# Editing a minibinder against a TubC N-terminal docking domain-containing protein

The target is a TubC N-terminal docking domain-containing protein from *Dielma fastidiosa*.

Target sequence: MTEKQFQNLLAAEAVVHREGGIWFKTNEGRFQCVSDGTLAELKASDIVRKICSKDKIIEMIDRVGFITVIQAPNEKVRKEFYQQAMDKYDELEWIRVIKTAYLHGQDQRLQPYEEAYAKQAANYFHGEAAYLLNLPFSSIEAYIGEKVTSDDW

Starting minibinder: SLSAREQLPLLDARFRRFLRENKAKRERLNEREREEFERRESRILFFFMIIFFELRRREREEEQ

This is the structural model for those sequences.
Amino acid sequence: MTEKQFQNLLAAEAVVHREGGIWFKTNEGRFQCVSDGTLAELKASDIVRKICSKDKIIEMIDRVGFITVIQAPNEKVRKEFYQQAMDKYDELEWIRVIKTAYLHGQDQRLQPYEEAYAKQAANYFHGEAAYLLNLPFSSIEAYIGEKVTSDDW
Amino acid sequence: SLSAREQLPLLDARFRRFLRENKAKRERLNEREREEFERRESRILFFFMIIFFELRRREREEEQ
């Protein structure tokens, strides 16, 4: 993020942190991490961009079924493709990483590096969704918990 | 109350059931109904994915 963009950030605006998920600016000027509540001072160089719109998050959640997974001929190339996806800092690519790792886990083929990338991508995408849509993990867990024990969808 | 280790196979079984039931339902829908159905499927899939990785995180913490 440019220094000018950083200086123009307002309270309650949320940003994509280069290494630390989603953070929002507090009234006192420090930033707070969406996922764990950590308070810290940030620099313009720590920030990639502001988060996307609420409408974009809703659109991305509604399109998960249509997003193609990462396809690679071997583990070395697959790891490179995961890293390239993460380097884009993009909502569609975060879902692609999460979905790829999830489906490999369902086939009992999930590698530790894949799980690490998926957890990072989920921290970003779920961080945006939680902030924009008020979807904390506890609400999602309760909803799926009911559906896991119920025949009703 | 179930541990993360105990919840993971239940989540997996429900996900496989979700896939089977939705495949059968989708085949009976017209194009407009299918679009609405697919949006709902995507939301539920998203929730399964998020819960799975959170349970995996908790499972590793329980092993420490």

Every structure and binding outcome described here is a computational prediction, not a measurement.

## 1. Phe47Ile and Phe52Leu

With Phe47Ile and Phe52Leu in the binder's second helix, the variant scores far below the starting design, which remains the working design. Phe47 originally rests against target Ile140, Tyr143 and Ile144, and Phe52 against target Tyr102. Both replacements stay hydrophobic but give up a broad aromatic face, which may matter at either site. The variant cannot be placed reliably on the target, so its new contacts are unknown.

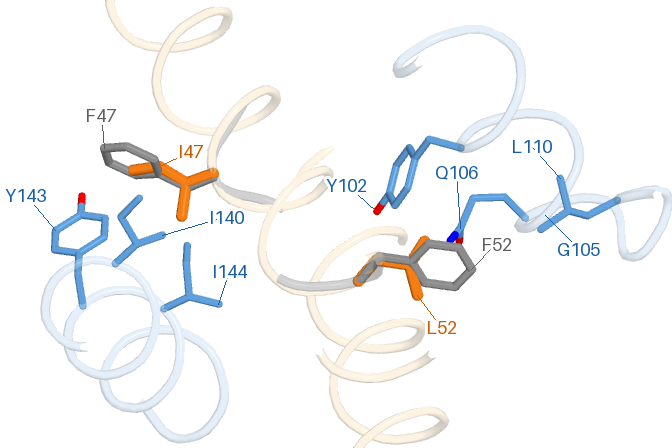
Phe47Ile and Phe52Leu laid onto the earlier design's pose near target Tyr102, Ile140, Tyr143 and Ile144, with old side chains gray, new ones orange and target residues blue. Each close-up shows one of several predicted models, with close polar atoms joined by dashes; some don't hold up in repeat predictions, and the text doesn't count them.

## 2. Arg14Glu and Phe46Tyr

Predicted affinity falls sharply with Arg14Glu and Phe46Tyr, and the pair is dropped. In the first helix, Arg14 hydrogen-bonds to the backbone of target Lys147 and touches Val148 and Trp153. In the second, Phe46 meets target Ile61 and Phe125. Glutamate reverses the charge and cannot donate that hydrogen bond, while tyrosine adds a hydroxyl to the ring. No dependable binding arrangement emerges, and this variant cannot separate the two effects.

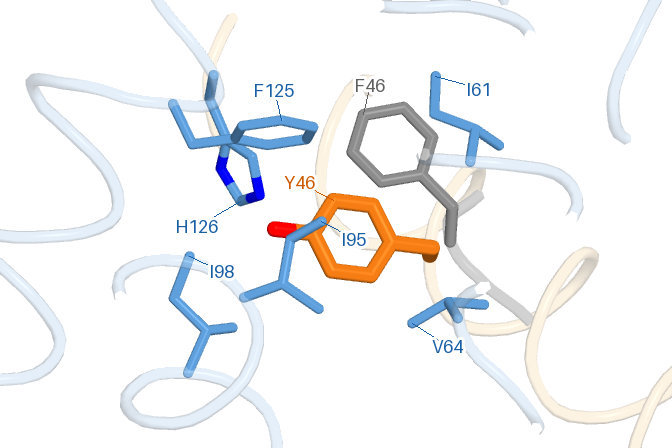
Phe46Tyr with target Ile61, Val64, Phe125 and His126.

## 3. Arg56Ala and Arg60Val

Arg56Ala and Arg60Val, near the end of the second helix, are strongly disfavored by the calculation. Both arginines form salt bridges with target Glu115, although Arg60 also sits near the like-charged target Lys119. Small nonpolar side chains cannot pair with the glutamate, a plausible reason for the loss, but the variant's placement is too uncertain to confirm it. The arginines stay.

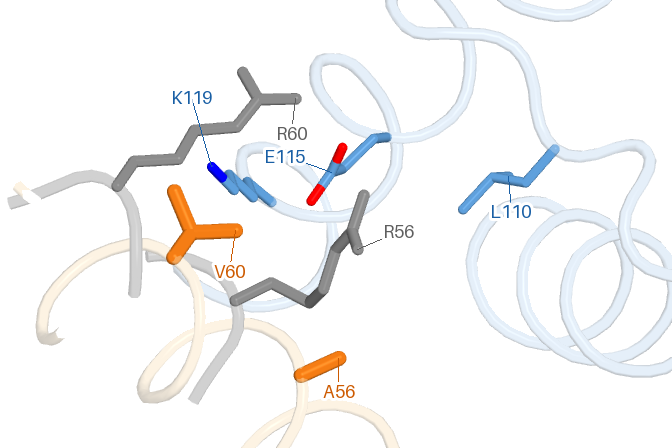
Arg56Ala and Arg60Val with target Leu110, Glu115 and Lys119.

## 4. Leu11His and Asp12Asn

The variant carrying Leu11His and Asp12Asn in the first helix scores far above the starting design and becomes the working design. Leu11 only grazes target Ile144 and Val148, whereas His11 hydrogen-bonds to target Tyr102. Asp12 hardly reaches target Gln106, but Asn12 lies against it and forms a hydrogen bond, as two amides readily can.

Elsewhere, binder Phe15 gains target Leu103 and binder Phe52 gains target Gly105, while binder Arg14 leaves target Val148 and Trp153. The new polar links probably anchor the first helix better, though neither edit can be credited alone.

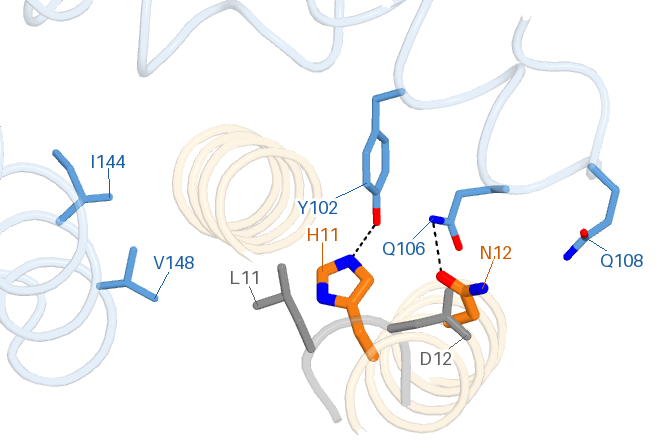
Leu11His and Asp12Asn with target Tyr102, Gln106, Ile144 and Val148.

## 5. Phe15Ile and Phe46Ser

Phe15Ile with Phe46Ser brings a steep fall in predicted affinity, so neither is kept. In the working design, Phe15 covers target Tyr102, Leu103 and Gln106, and Phe46 fills a largely hydrophobic pocket formed by target Ile61, Val64, Phe125, His126 and Ile144. Serine would leave much of that pocket empty, and isoleucine lacks a flat ring. These explanations remain tentative because the variant finds no reliable position on the target.

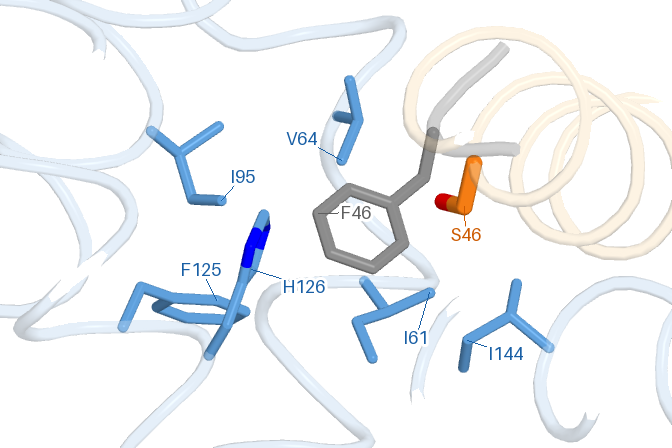
Phe46Ser laid onto the earlier design's pose, with target Ile61, Val64, Phe125, His126 and Ile144.

## 6. Phe46Tyr and Ile51Arg

Predicted affinity rises with Phe46Tyr and Ile51Arg, and this variant takes over as the working design. Tyr46 keeps the ring in its pocket, adds contact with target Ile95 and hydrogen-bonds to target His126. Ile51 lies against target Glu141, but Arg51 has no lasting partner. Nearby, binder Ser42 gains a hydrogen bond to the backbone of target Val64, and binder Phe47 shifts from target Ile144 to Thr149.

A ring with a polar tip seems suited to this pocket, although removing a hydrophobic residue from beside a glutamate could also help. Tyr46 also appeared in variant 2, which suggests that Arg14Glu or the earlier sequence context caused that loss.

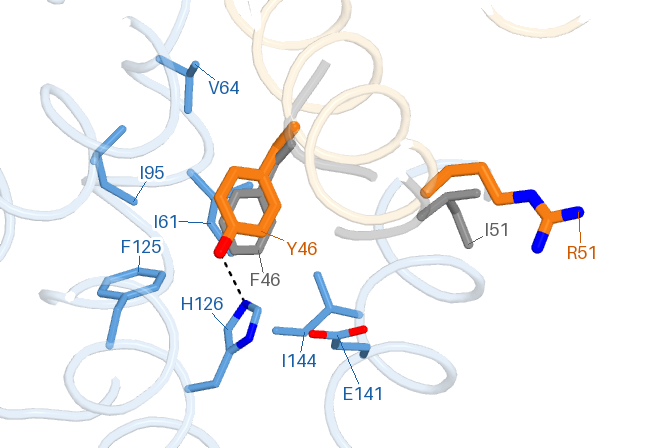
Phe46Tyr and Ile51Arg with target Ile61, Ile95, Phe125, His126 and Glu141.

## 7. Ile44Gln and Phe47Val

Ile44Gln and Phe47Val score about level with the working design, which is retained. Ile44 has no consistent target contact, and Gln44 just brushes target Val148. Val47 keeps the contact Phe47 makes with target Gly145 and exchanges Thr149 for Val148. A ring therefore appears dispensable at position 47 in this design, so its loss is no sure explanation for variant 1.

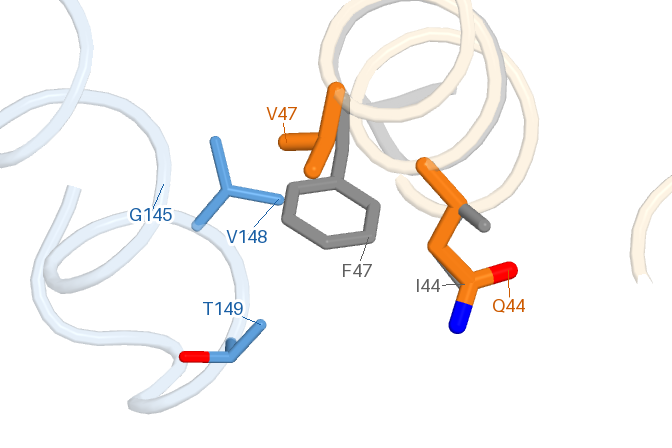
Ile44Gln and Phe47Val with target Gly145, Val148 and Thr149.

## 8. Ile44Gln and Glu54Ala

Pairing Ile44Gln with Glu54Ala leaves predicted affinity essentially unchanged, and the edits are not adopted. Neither residue at position 44 steadily engages the target. Glu54 sits close to target Glu141, while Ala54 makes only a glancing contact with it. Removing a like-charge pair might be expected to help, but the repulsion may be weak where water can screen it.

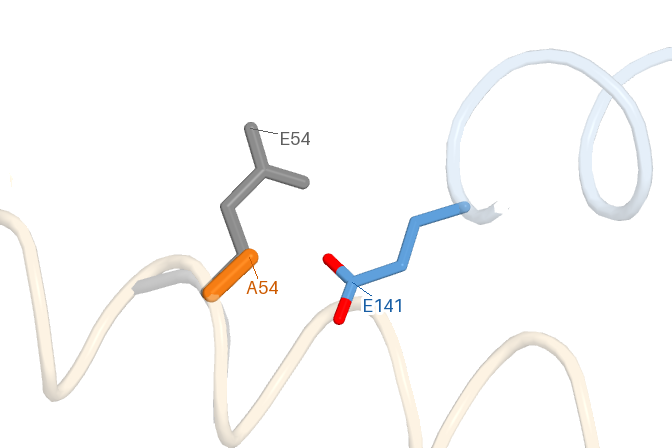
Glu54Ala with target Glu141.

## 9. Arg43Met and Ile50Glu

The calculation heavily disfavors Arg43Met with Ile50Glu, and the working design stands. Arg43 forms a salt bridge with target Asp62 and touches Val148 and Trp153, whereas Met43 lies against target Ile61. Ile50 contacts target Glu141, while Glu50 hydrogen-bonds to target His126. Binder Arg51 gains a salt bridge to Glu141, but binder Ser42 loses its bond to the target Val64 backbone.

New polar contacts do not guarantee a gain. Placing a charge beside the hydrophobic pocket may cost more in lost hydration than it repays, though the edit at 43 could contribute.

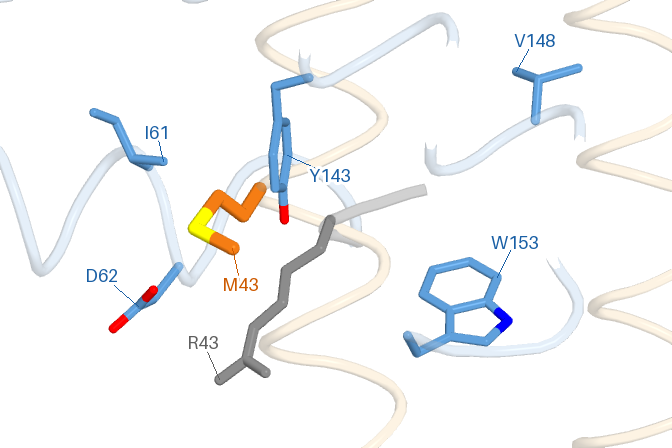
Arg43Met with target Ile61, Asp62, Val148 and Trp153.

## 10. Arg40Leu and Phe48Trp

With Arg40Leu and Phe48Trp, the variant scores below the working design and is set aside. Arg40 only skims target Asp151, and Leu40 only skims target Val148. Either ring at position 48 has marginal contact with target Tyr102. Farther along, binder Phe53 loses target Glu115 and binder Ile50 gains target Ile144. These small changes do not clearly explain the decline.

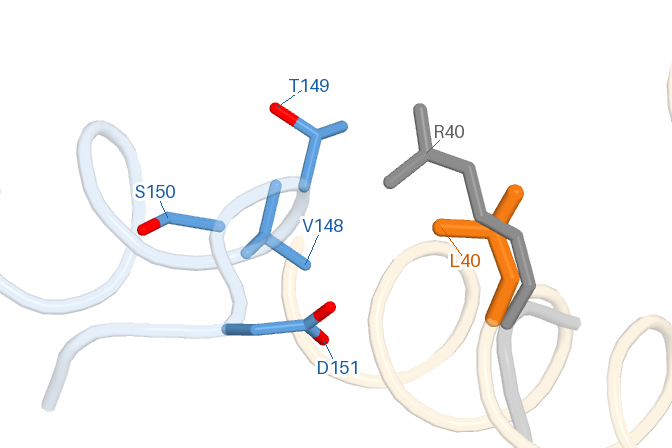
Arg40Leu with target Val148 and Asp151.

## 11. Leu10Ile and Phe52Tyr

Leu10Ile and Phe52Tyr are neither favored nor disfavored by the calculation and are not carried forward. Position 10, in the first helix, has no regular target contact with either side chain. Like Phe52, Tyr52 lies against target Tyr102 and Gly105, but contact with target Leu110 passes to binder Arg56. The ring seems to do much the same job, and its hydroxyl finds no hydrogen-bond partner on the target.

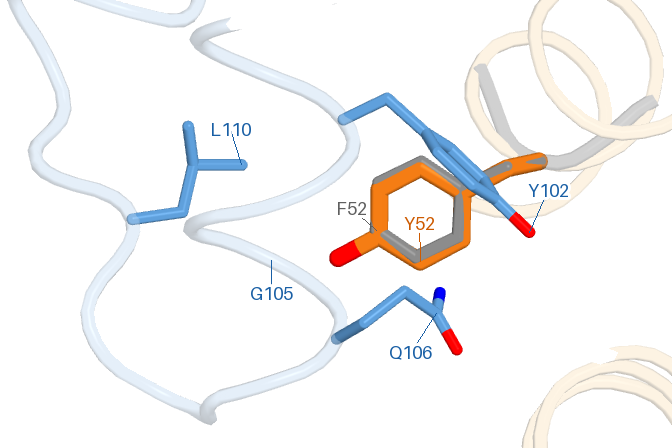
Phe52Tyr with target Tyr102, Gly105 and Leu110.

## 12. Asn12Leu and Phe15Thr

Predicted affinity falls a long way with Asn12Leu and Phe15Thr, and both are discarded. Leu12 touches target Gln106 but cannot make the hydrogen bond that Asn12 does. Thr15 hydrogen-bonds to target Tyr102, yet gives up the ring's coverage of Tyr102, Leu103 and Gln106. Binder His11 also loses its hold on Tyr102. The first helix's contacts appear to support one another, and the new bond does not seem to replace them.

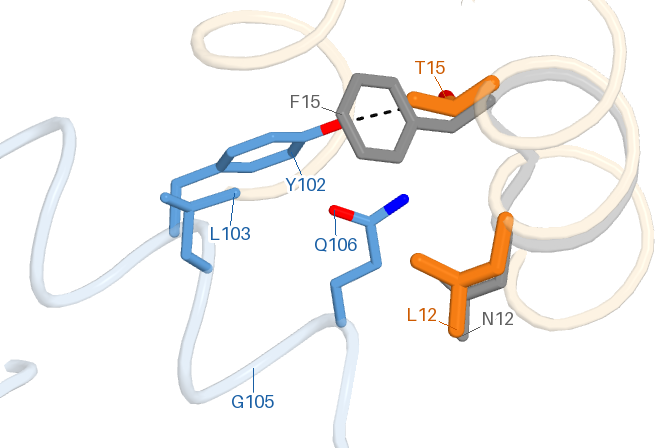
Asn12Leu and Phe15Thr with target Tyr102, Leu103 and Gln106.

## 13. Arg40Asn and Ser42Tyr

Arg40Asn with Ser42Tyr is disfavored relative to the working design, which stays in place. Asn40, like Arg40, scarcely meets target Asp151. Ser42 hydrogen-bonds to the backbone of target Asp62, Val64 and Gly65. Tyr42 loses those bonds, instead spreading over target Asp62, Arg63, Gly65 and Phe66, and binder Glu38 loses contact with Phe66.

A short hydroxyl side chain probably fits this stretch of backbone better. However, both variants that replace Arg40 score lower, so that edit may matter too.

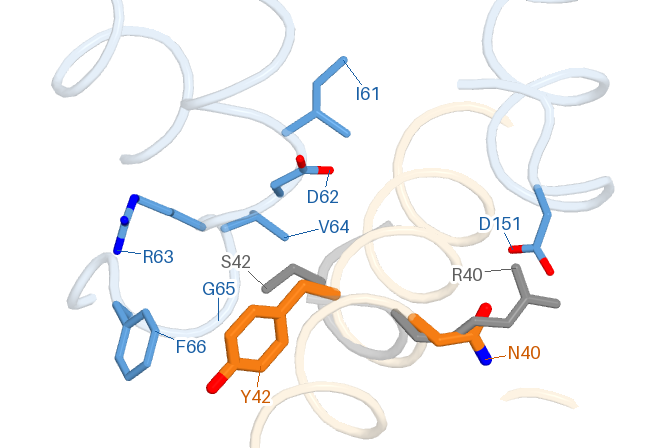
Arg40Asn and Ser42Tyr with target Asp62, Val64, Gly65, Phe66 and Asp151.

## 14. Arg43Gly and Tyr46Thr

Arg43Gly and Tyr46Thr put the variant far below the working design, and neither is retained. Gly43 loses the salt bridge to target Asp62 and makes only faint contacts, and glycine also tends to destabilize helices. Thr46 still touches target Ile61 and Ile144 but loses Val64, Ile95, Phe125 and the hydrogen bond to His126. Together with variant 5, this suggests that the pocket needs a large side chain, though neither variant isolates position 46.

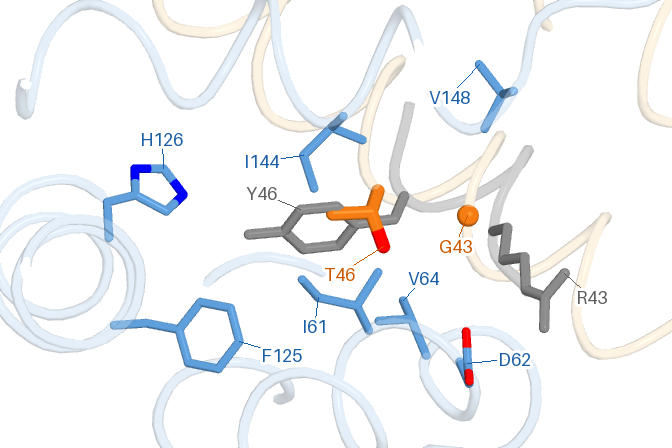
Arg43Gly and Tyr46Thr with target Ile61, Asp62, Phe125, His126 and Ile144.

## 15. Phe15Tyr and Arg43Asp

Predicted affinity holds roughly steady with Phe15Tyr and Arg43Asp, so the working design is unchanged. Tyr15 preserves the ring's contact with target Tyr102 and Gln106, though not Leu103. Asp43 still touches target Val148 but replaces the salt bridge with like-charge proximity to target Asp62 and Asp151.

Unless the edits offset each other, that salt bridge contributes little. The losses in variants 9 and 14 may therefore owe more to the edits at positions 50 and 46.

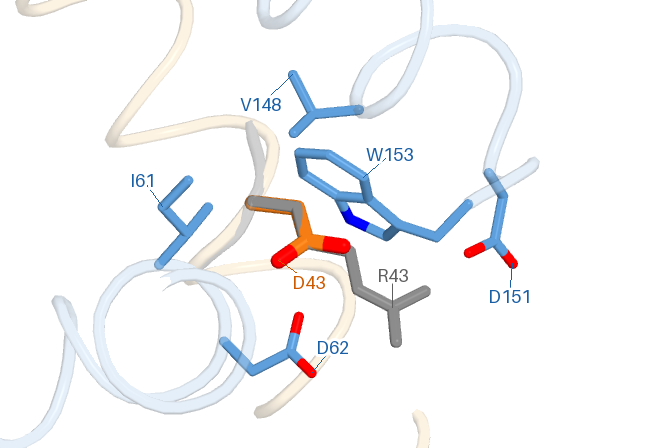
Arg43Asp with target Asp62, Val148 and Asp151.

## 16. Glu38Ser and Phe53Trp

The variant with Glu38Ser and Phe53Trp scores below the working design and is not kept. Ser38 touches target Phe66, as Glu38 does. Phe53 nestles among target Ile98, Ala101, Tyr102, Glu115 and Ala118, while Trp53 loses Ile98 and reaches Leu110. Binder Phe52 loses Leu110, and binder Ser42 loses its bond to the target Val64 backbone. The larger ring may sit less well in this pocket, although Glu38Ser cannot be excluded as a cause.

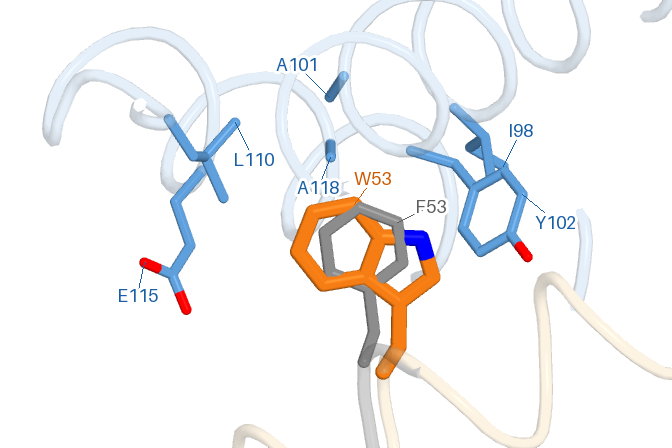
Phe53Trp with target Ile98, Ala101, Tyr102, Leu110 and Ala118.

## The final design

The best design is variant 6, which carries Leu11His, Asp12Asn, Phe46Tyr and Ile51Arg. It scores far above the starting design, and its interface is predicted with confidence.

Final sequence: SLSAREQLPLHNARFRRFLRENKAKRERLNEREREEFERRESRILYFFMIRFFELRRREREEEQ

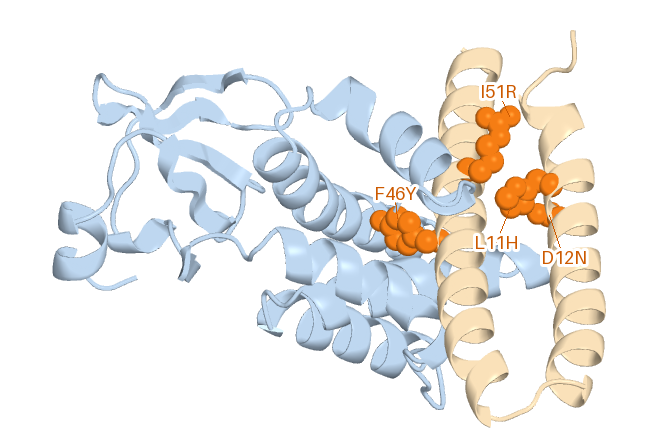
The whole final complex, with the target pale blue, the binder pale orange and the side chains that differ from the start as orange spheres.

## What the predictions favor against this target

The predictions favor a hydrophobic core on the binder's second helix. Tyr46 fills the target pocket around Ile61, Val64, Ile95 and Phe125 and hydrogen-bonds to His126. Binder Phe53 occupies the site between target Ile98, Tyr102 and Ala118, with a ring at binder position 52 alongside. Binder Leu45 and Met49 add nonpolar contact but were never varied.

On the first helix, the favored combination is hydrogen-bonding His11 and Asn12 with an aromatic ring at 15, facing target Tyr102 and Gln106. On the second, small, polar Ser42 suits the target backbone around Val64, and binder Arg56 and Arg60 complement target Glu115.

Binder positions 10, 44, 47 and 54 appear more tolerant, and 43 can accept a charge reversal. Since all edits came in pairs, the warnings are provisional: avoid small side chains at 46, losing the ring at 15, extra bulk at 42 or 53, a negative charge at 50, replacing Arg40, and removing both arginines that face target Glu115.